Substitutions in a minibinder designed against a DoxX family protein

The target was a DoxX family protein from Mycobacteriaceae.

Target sequence: MTDAAENTDGKKGLLAGIGLTLAGLAHFIKPDLFTGITATAFPQDIDKHLKVNGSIETALGVGLIVPPTRKVATIGVLGYVLYLVANVARNR

Starting binder sequence: SEAEKELKRELKKLAPPIFPFLKEVFPEKADEIYKRNLRNIEEARRNGELSDAEVKEKRREAFNVYIAMLLAPYFLYYFLMFLLDDDDDD

Backbone model:
């Protein structure tokens, strides 16, 4: 429980969370912008991965916004990034 | 927590190799996709499938995708540095 740090410490988590949530939701609003990025990691089933990635990013972004889940979501973001990078490397 | 701070420090050591790798891959893919999109738009124009206004709009969209791909490694890198670097102590 992060009772003492929400005003100053959580501000960066909140801003990162807002940004990531918007990026995740943007997959559904403007999917065409993300097809190239998605295809780089997942050249097969691009539409499916676009939706999955958008959902994951939205969930992680919300997790960063909400103080009780922020630390778990931070770990989740790191895992998600490694997952993406591994797939970029695999499909290079 | 102290364990979380230590994990963040170790992961920050891993970020430098990731960034150059993505900076190598993404521009090449962006070029391929942009050239392909432009070819597809021109073919559709020649076939009478697109108006002049539609061609202009699709070329703009193709360029936006291209720019998004060029910037993606930078957004990811700086997002991670922002998230990892300044969590709660300073």
């Amino acid at each position: 429980m992060t009772d003492a740090a929400e005003n100053t410490d959580g501000k960066k988590g909140l801003l990162a969370g807002i940004g990531l949530t918007l990026a995740g939701l943007a997959h559904f609003i403007k999917p065409d912008l993300f097809t190239g990025i998605t295809a780089t990691a997942f050249p097969q089933d691009i539409d499916k991965h676009l939706k999955v990635n958008g959902s994951i990013e939205t969930a992680l972004g919300v997790g960063l916004i909400v103080p009780p889940t922020r630390k778990v979501a931070t770990i989740g973001v790191l895992g998600y990034v490694l997952y993406l990078v591994a797939n970029v490397a695999r499909n290079r | 927590s102290e364990a979380e701070k230590e994990l963040k420090r170790e992961l920050k050591k891993l970020a430098p190799p990731i960034f150059p790798f993505l900076k190598e891959v993404f521009p090449e893919k962006a070029d391929e996709i942009y050239k392909r999109n432009l070819r597809n738009i021109e073919e559709a124009r020649r076939n009478g499938e697109l108006s002049d206004a539609e061609v202009k709009e699709k070329r703009r969209e193709a360029f936006n995708v291209y720019i998004a791909m060029l910037l993606a490694p930078y957004f990811l890198y700086y997002f991670l540095m922002f998230l990892l670097d300044d969590d709660d102590d300073d």

All structures and effects on binding described here were computed, and are best read as plausible estimates rather than measurements.

Trial 1. The variant changing phenylalanine 21 to leucine and methionine 69 to leucine had a far lower predicted affinity than the starting design, the initial running best. Phe21, in the binder's first helix, had rested on target Val85, Val88, Ala89 and Arg92, and Met69, in the second, on target Gly36. The variant could not be placed reliably. Leucine may have covered less surface than the ring or fitted less well than flexible methionine, but these effects were not separated.

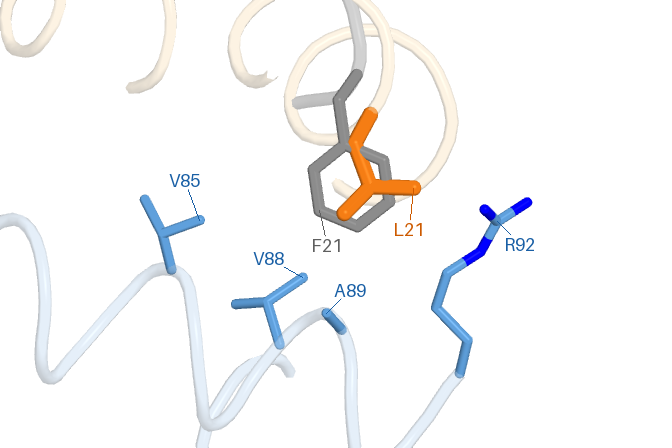
Phenylalanine 21 to leucine beside target Val85, Val88, Ala89 and Arg92, with the old side chain gray, the new one orange and target residues blue. The close-ups each come from a single predicted structure, whose polar contacts are dashed; the text goes by what most predictions agree on, which may be fewer bonds.

Trial 2. Substituting asparagine 64 to tyrosine and alanine 68 to lysine greatly reduced predicted affinity. In the second helix, Asn64 had only grazed target Leu33, and Ala68 had grazed Leu33 and Ile37. No dependable complex emerged. Extra bulk, or a charge beside these nonpolar target residues, may have been responsible.

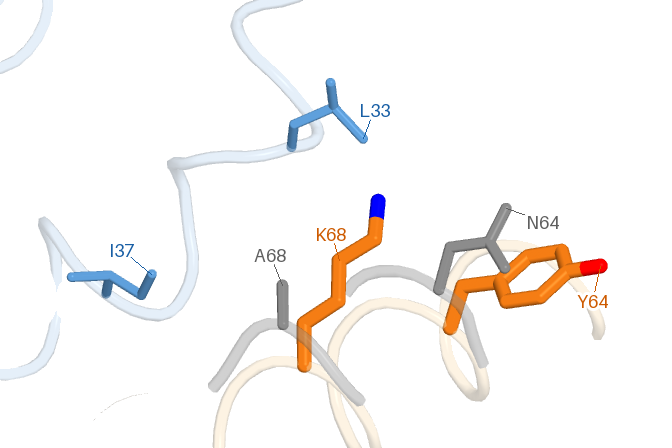
Asparagine 64 to tyrosine and alanine 68 to lysine, with target Leu33 and Ile37.

Trial 3. Where leucine 83 was changed to tyrosine and aspartate 87 to lysine, modelled affinity fell steeply. Leu83, late in the second helix, had nestled against target Leu64, Thr74 and Val77, whereas Asp87, in the tail, had no stable partner. The variant's position on the target was uncertain. Tyrosine may have been too large for the site, although the charge reversal could also have contributed.

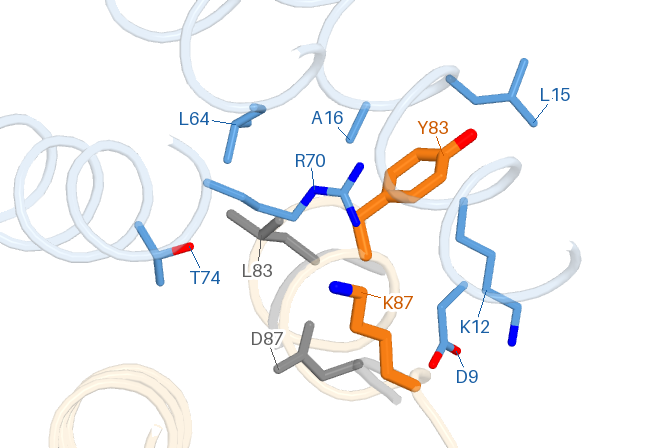
Leucine 83 to tyrosine and aspartate 87 to lysine, with target residues including Lys12, Leu64, Arg70 and Thr74.

Trial 4. After the substitutions aspartate 86 to proline and aspartate 89 to valine, the binder showed a predicted gain in affinity and became the running best. In the tail, Asp86 had formed a salt bridge with target Lys12, and Asp89 had brushed target Asp9. Neither replacement made a lasting contact. However, binder Leu83 now reached target Ala16, and binder Asp88 lay against target Gly10 and hydrogen-bonded to the Lys11 backbone. A stiffer, less negative tail may have settled more favorably, though neither substitution was tested alone.

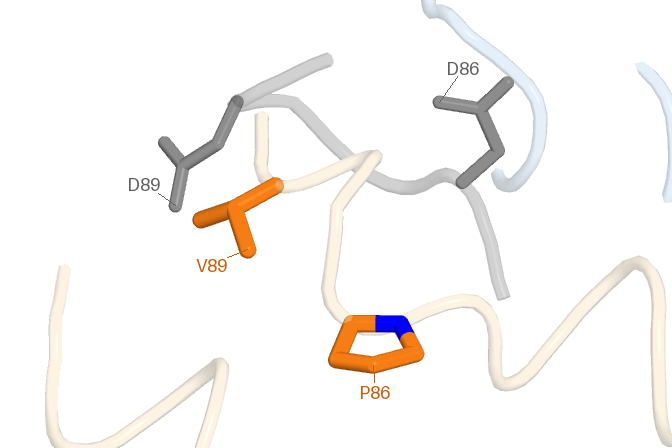
Aspartate 86 to proline and aspartate 89 to valine, with no target residue near enough to be drawn.

Trial 5. The leucine 83 to tryptophan variant's predicted affinity was far below that of the running best. Leu83 had fitted among target Ala16, Leu64, Thr74 and Val77, and with tryptophan no trustworthy arrangement was found. Since this was the only substitution, it suggested that a large ring did not suit the site, consistent with the earlier tyrosine variant.

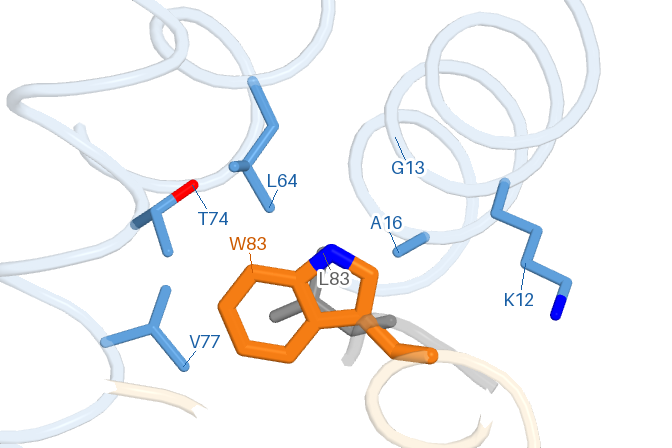
Leucine 83 to tryptophan, with target residues including Ala16, Leu64, Thr74 and Val77.

Trial 6. The phenylalanine 82 to histidine substitution reduced predicted affinity. Phe82, in the second helix, had covered target Lys12, Leu15 and Ala16, but histidine only skimmed Lys12. Binder Asp88 also lost its contact with target Lys12 and its hydrogen bonds to the Lys11 and Lys12 backbone, while binder Leu22 gained contact with target Val88. The smaller, more polar ring probably covered this patch poorly and loosened the neighboring tail.

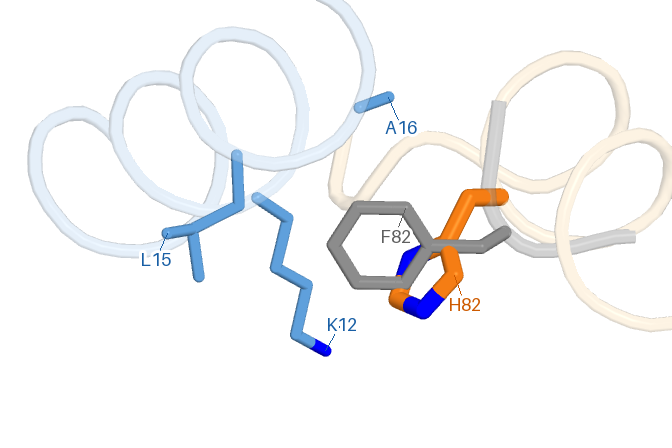
Phenylalanine 82 to histidine, with target Lys12, Leu15 and Ala16.

Trial 7. Where lysine 29 was changed to glutamate and phenylalanine 82 to alanine, expected affinity dropped sharply. Lys29, in the first helix, had leaned on target Thr40, and Phe82 on target Lys12, Leu15 and Ala16. The complex could not be modelled with confidence. Removing the ring plausibly left that patch uncovered, but the charge reversal at position 29 may have shared the blame.

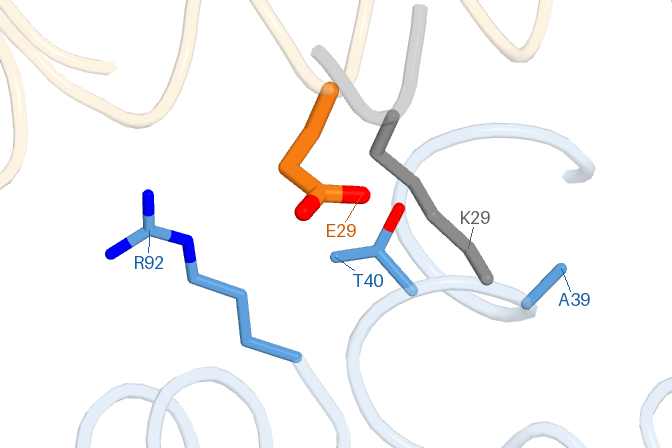
Lysine 29 to glutamate, with target Ala39, Thr40 and Arg92.

Trial 8. After phenylalanine 21 to threonine and phenylalanine 82 to tryptophan, the binder showed a large loss in predicted affinity. Thr21 kept none of the ring's steady contacts with target Val85, Val88, Ala89 and Arg92. Trp82 retained target Lys12 and Leu15 and made a backbone hydrogen bond with Lys12, but lost Ala16. Binder Asp88 gained a salt bridge to target Lys12 but left Gly10, and binder Phe79 and Leu83 parted from target Leu20 and Ala16, respectively. The new polar contacts apparently could not offset the lost packing.

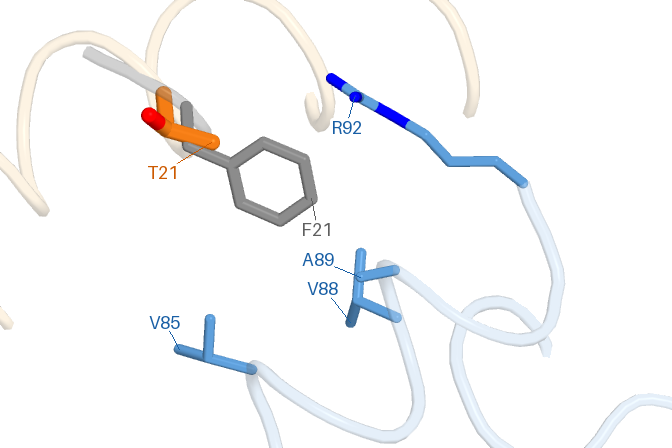
Phenylalanine 21 to threonine, with target Val85, Val88, Ala89 and Arg92.

Trial 9. The variant changing leucine 80 to lysine and aspartate 90 to glutamate had a much lower computed affinity than the running best. Leu80, in the second helix, had touched target Val81, and the terminal Asp90 had formed a salt bridge with target Arg70. No reliable binding mode remained. Because glutamate conserved the charge, lysine against a nonpolar surface was the likelier cause, although it was not isolated.

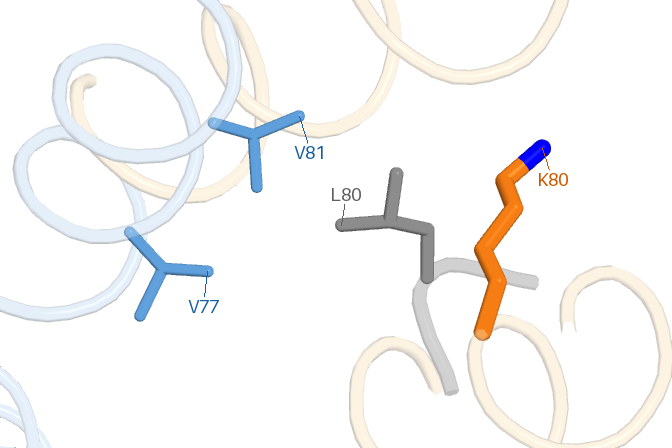
Leucine 80 to lysine, with target Val77 and Val81.

Trial 10. The leucine 83 to serine substitution strongly reduced predicted affinity. Serine barely reached target Ala16 and gave up Leu64, Thr74 and Val77. Binder Asp88 lost target Gly10 and its hydrogen bonds to the Lys11 and Lys12 backbone, although binder Val65 moved closer to target Leu33. Taken with the tyrosine and tryptophan variants, this suggested that the site needed a medium-sized nonpolar side chain.

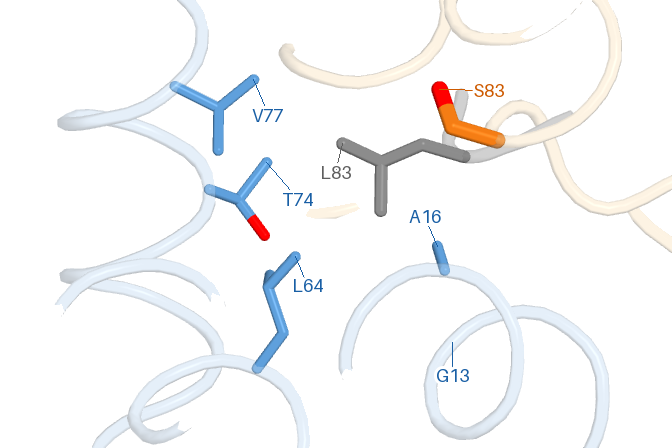
Leucine 83 to serine, with target Gly13, Ala16, Leu64, Thr74 and Val77.

Trial 11. Where leucine 22 was changed to glutamine and aspartate 88 to asparagine, modelled affinity fell markedly. Leu22, in the first helix, had lightly touched target Val85 and Val88. Binder Asp88 had lain against target Gly10 and Lys12 and hydrogen-bonded to the Lys11 and Lys12 backbone. The variant had no well-defined placement. Neutral asparagine may have held backbone NH groups less well than a carboxylate, or glutamine may have disturbed a nonpolar region.

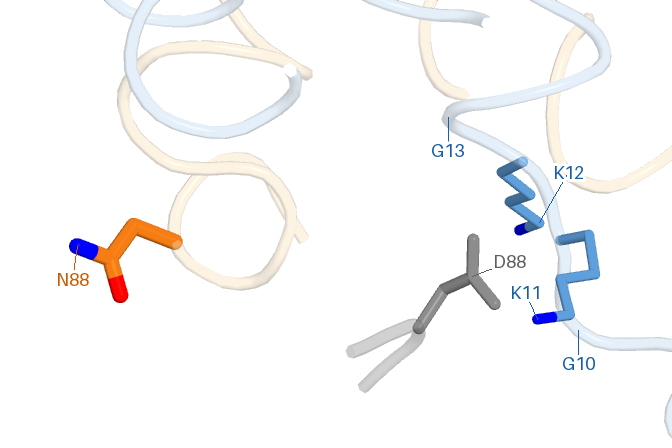
Aspartate 88 to asparagine, with target Gly10, Lys11, Lys12 and Gly13.

Trial 12. After leucine 14 to isoleucine and aspartate 85 to alanine, the binder showed a loss in predicted affinity. Leu14, in the first helix, had pressed on target Leu82, whereas isoleucine only grazed Leu78 and Leu82. Ala85, in the tail, lacked aspartate's salt bridge to target Lys12. Binder Met69, Leu83 and Asp88 also lost target Ile37, Ala16 and Gly10, respectively. Either the altered branching or the missing charge could have loosened the fit.

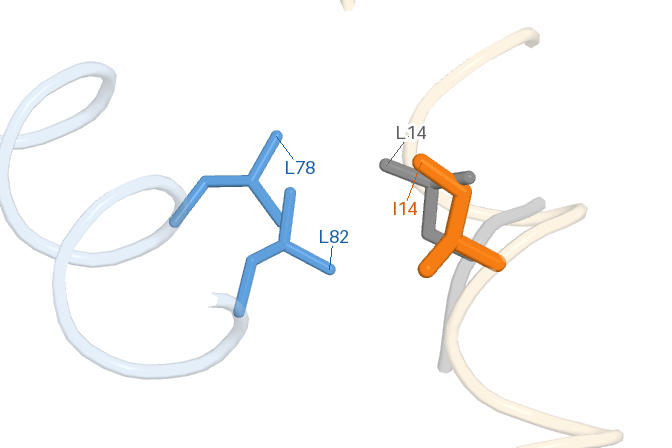
Leucine 14 to isoleucine, with target Leu78 and Leu82.

Trial 13. The leucine 7 to proline variant's expected affinity was far lower than that of the running best. Leu7 had rested on target Ile75, and the variant yielded no credible complex. Proline cannot donate a backbone hydrogen bond, so it probably distorted the first helix as well as removing leucine's contact.

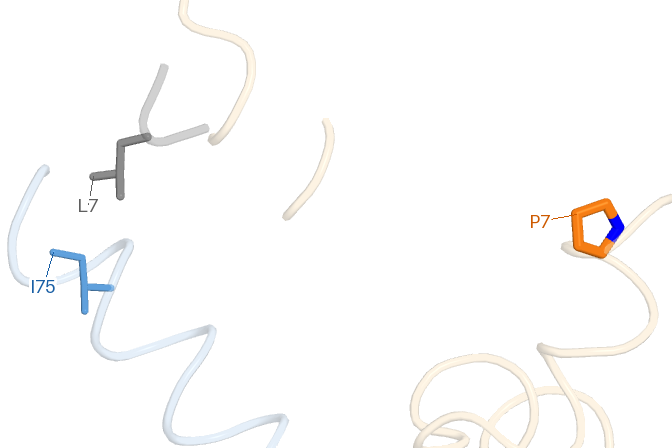
Leucine 7 to proline, with target Ile75.

Trial 14. The glutamate 4 to tyrosine substitution enhanced predicted affinity and was carried forward in the running best. Glu4, near the start of the first helix, had by then only marginal contact with target Lys71. Tyrosine lay against Lys71 and hydrogen-bonded to target Thr74. Its ring probably suited the lysine's hydrocarbon stem, while its hydroxyl offered a polar partner.

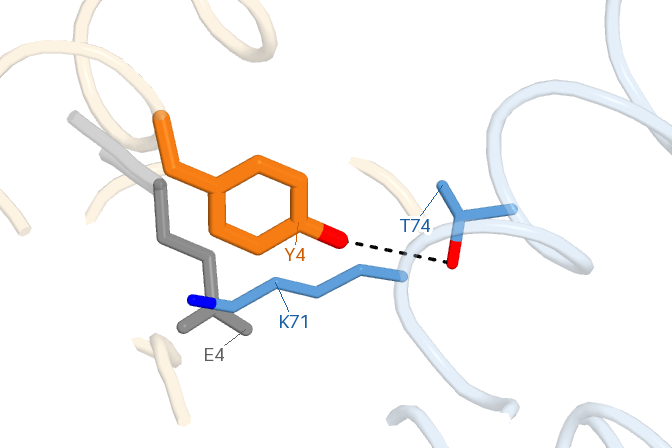
Glutamate 4 to tyrosine, with target Lys71 and Thr74.

Trial 15. Where lysine 35 was changed to alanine, predicted affinity was essentially preserved, and the running best stayed as it was. Neither side chain at this first-helix position made persistent contact with the target, which presumably explained the tolerance.

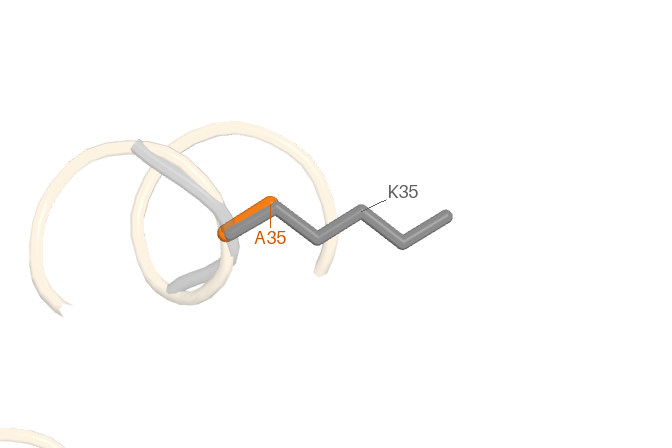
Lysine 35 to alanine, with no target residue near enough to be drawn.

Trial 16. After lysine 12 to arginine and valine 65 to glutamine, the binder showed a predicted gain in affinity and became the running best. Binder position 12, in the first helix, had no steady target contact before or after. Val65, in the second, had only skimmed target Asp32, Leu33, Thr35 and Gly36, whereas glutamine settled on Gly36 and hydrogen-bonded to its backbone. Glycine leaves its backbone accessible, which may have suited the longer amide, but a contribution from arginine could not be excluded.

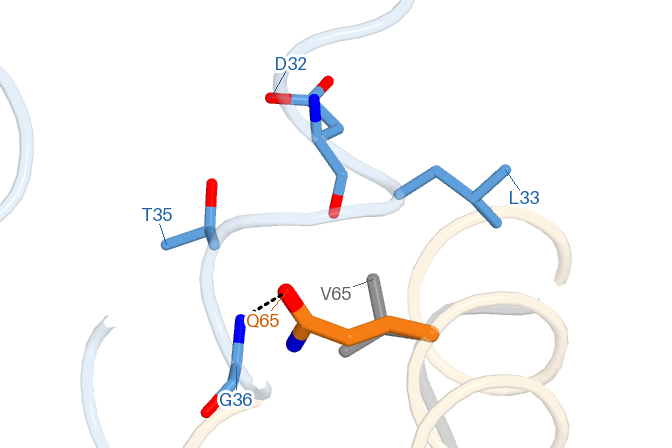
Valine 65 to glutamine, with target Asp32, Leu33, Thr35 and Gly36.

Trial 17. The variant changing leucine 7 to phenylalanine and phenylalanine 82 to tyrosine had a lower computed affinity than the running best. Phe7 kept target Ile75 and added Leu78, and Tyr82 retained target Lys12, Leu15 and Ala16. The substituted residues' contacts therefore did not explain the loss. Binder Asp88, however, shifted from target Gly10 to Asp9, where the like charges may have repelled each other.

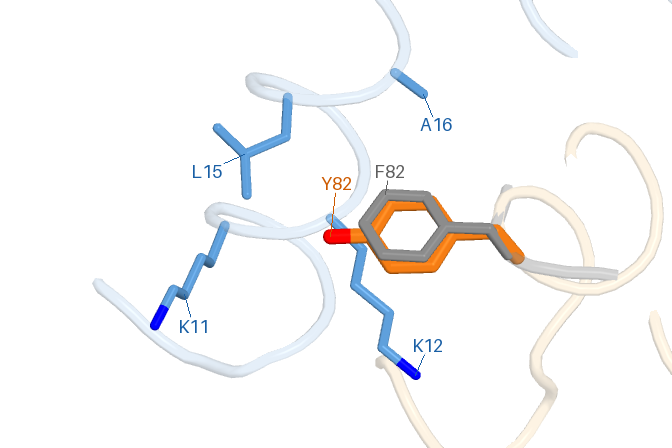
Phenylalanine 82 to tyrosine, with target Lys11, Lys12, Leu15 and Ala16.

Trial 18. Substituting alanine 72 to leucine and aspartate 85 to glutamine reduced predicted affinity. Leu72, in the second helix, touched target Ile37 as alanine had, but Gln85 lost the salt bridge to target Lys12. Binder Leu83 left target Ala16, and binder Asp88 lost target Gly10 and its hydrogen bond to the Lys12 backbone. The resemblance to trial 12 suggested that Asp85 helped anchor the tail, although it was never changed alone.

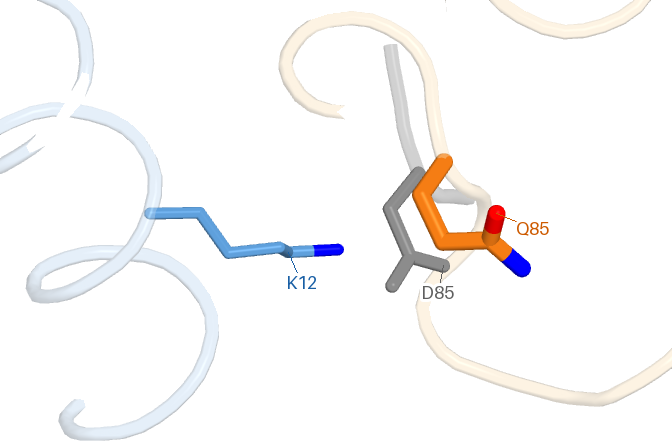
Aspartate 85 to glutamine, with target Lys12.

The best design overall came from trial 16 and carried Tyr4, Arg12, Gln65, Pro86 and Val89. Its interface was modelled with confidence, and its predicted affinity was far above that of the starting design.

Final binder sequence: SEAYKELKRELRKLAPPIFPFLKEVFPEKADEIYKRNLRNIEEARRNGELSDAEVKEKRREAFNQYIAMLLAPYFLYYFLMFLLDPDDVD

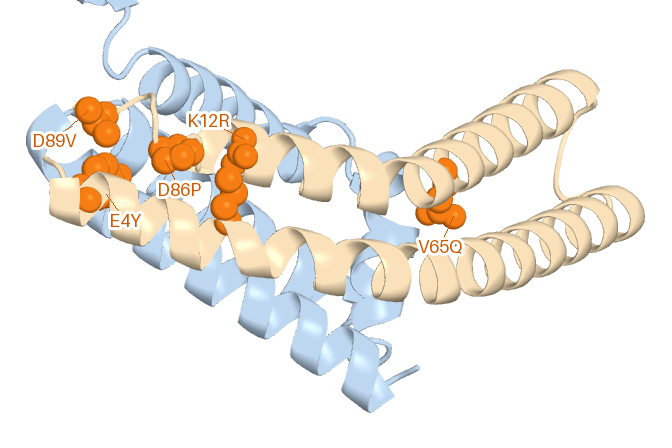
The final complex, with the target pale blue, the binder pale orange and the side chains that differ from the start shown as orange spheres.

The predictions favored a largely nonpolar face on the binder's helices. In the first, Leu7, Leu11 and Ile18 met target Ile75, Leu78 and Val85, while Phe21, Val25 and Phe26 gathered around target Val88. In the second, Met69 and Ala72 met target Ile37, and Leu76 and Leu80 met target Val81. The clearest preferences were for leucine at binder position 83, among target Ala16, Leu64, Thr74 and Val77, and for phenylalanine at position 82, over target Lys12, Leu15 and Ala16.

Around this face, the predictions favored tyrosine at binder position 4 against target Lys71, though its hydrogen bond to Thr74 was not evident in the final model, and, less certainly, glutamine at position 65 against target Gly36. The favored tail contained Pro86 and Val89, the latter now sharing a backbone hydrogen bond with target Gly10. It kept Asp85 for target Lys12, Asp88 for the target backbone from Gly10 to Gly13, and Asp90 for target Arg70. Binder Glu24 likewise paired with target Arg92.

The predictions argued against proline at binder position 7, a much larger or smaller residue at 83, and histidine at 82. From paired substitutions, and thus more tentatively, they also argued against shrinking Phe21, placing lysine at 68 or 80, and neutralizing Asp85 or Asp88.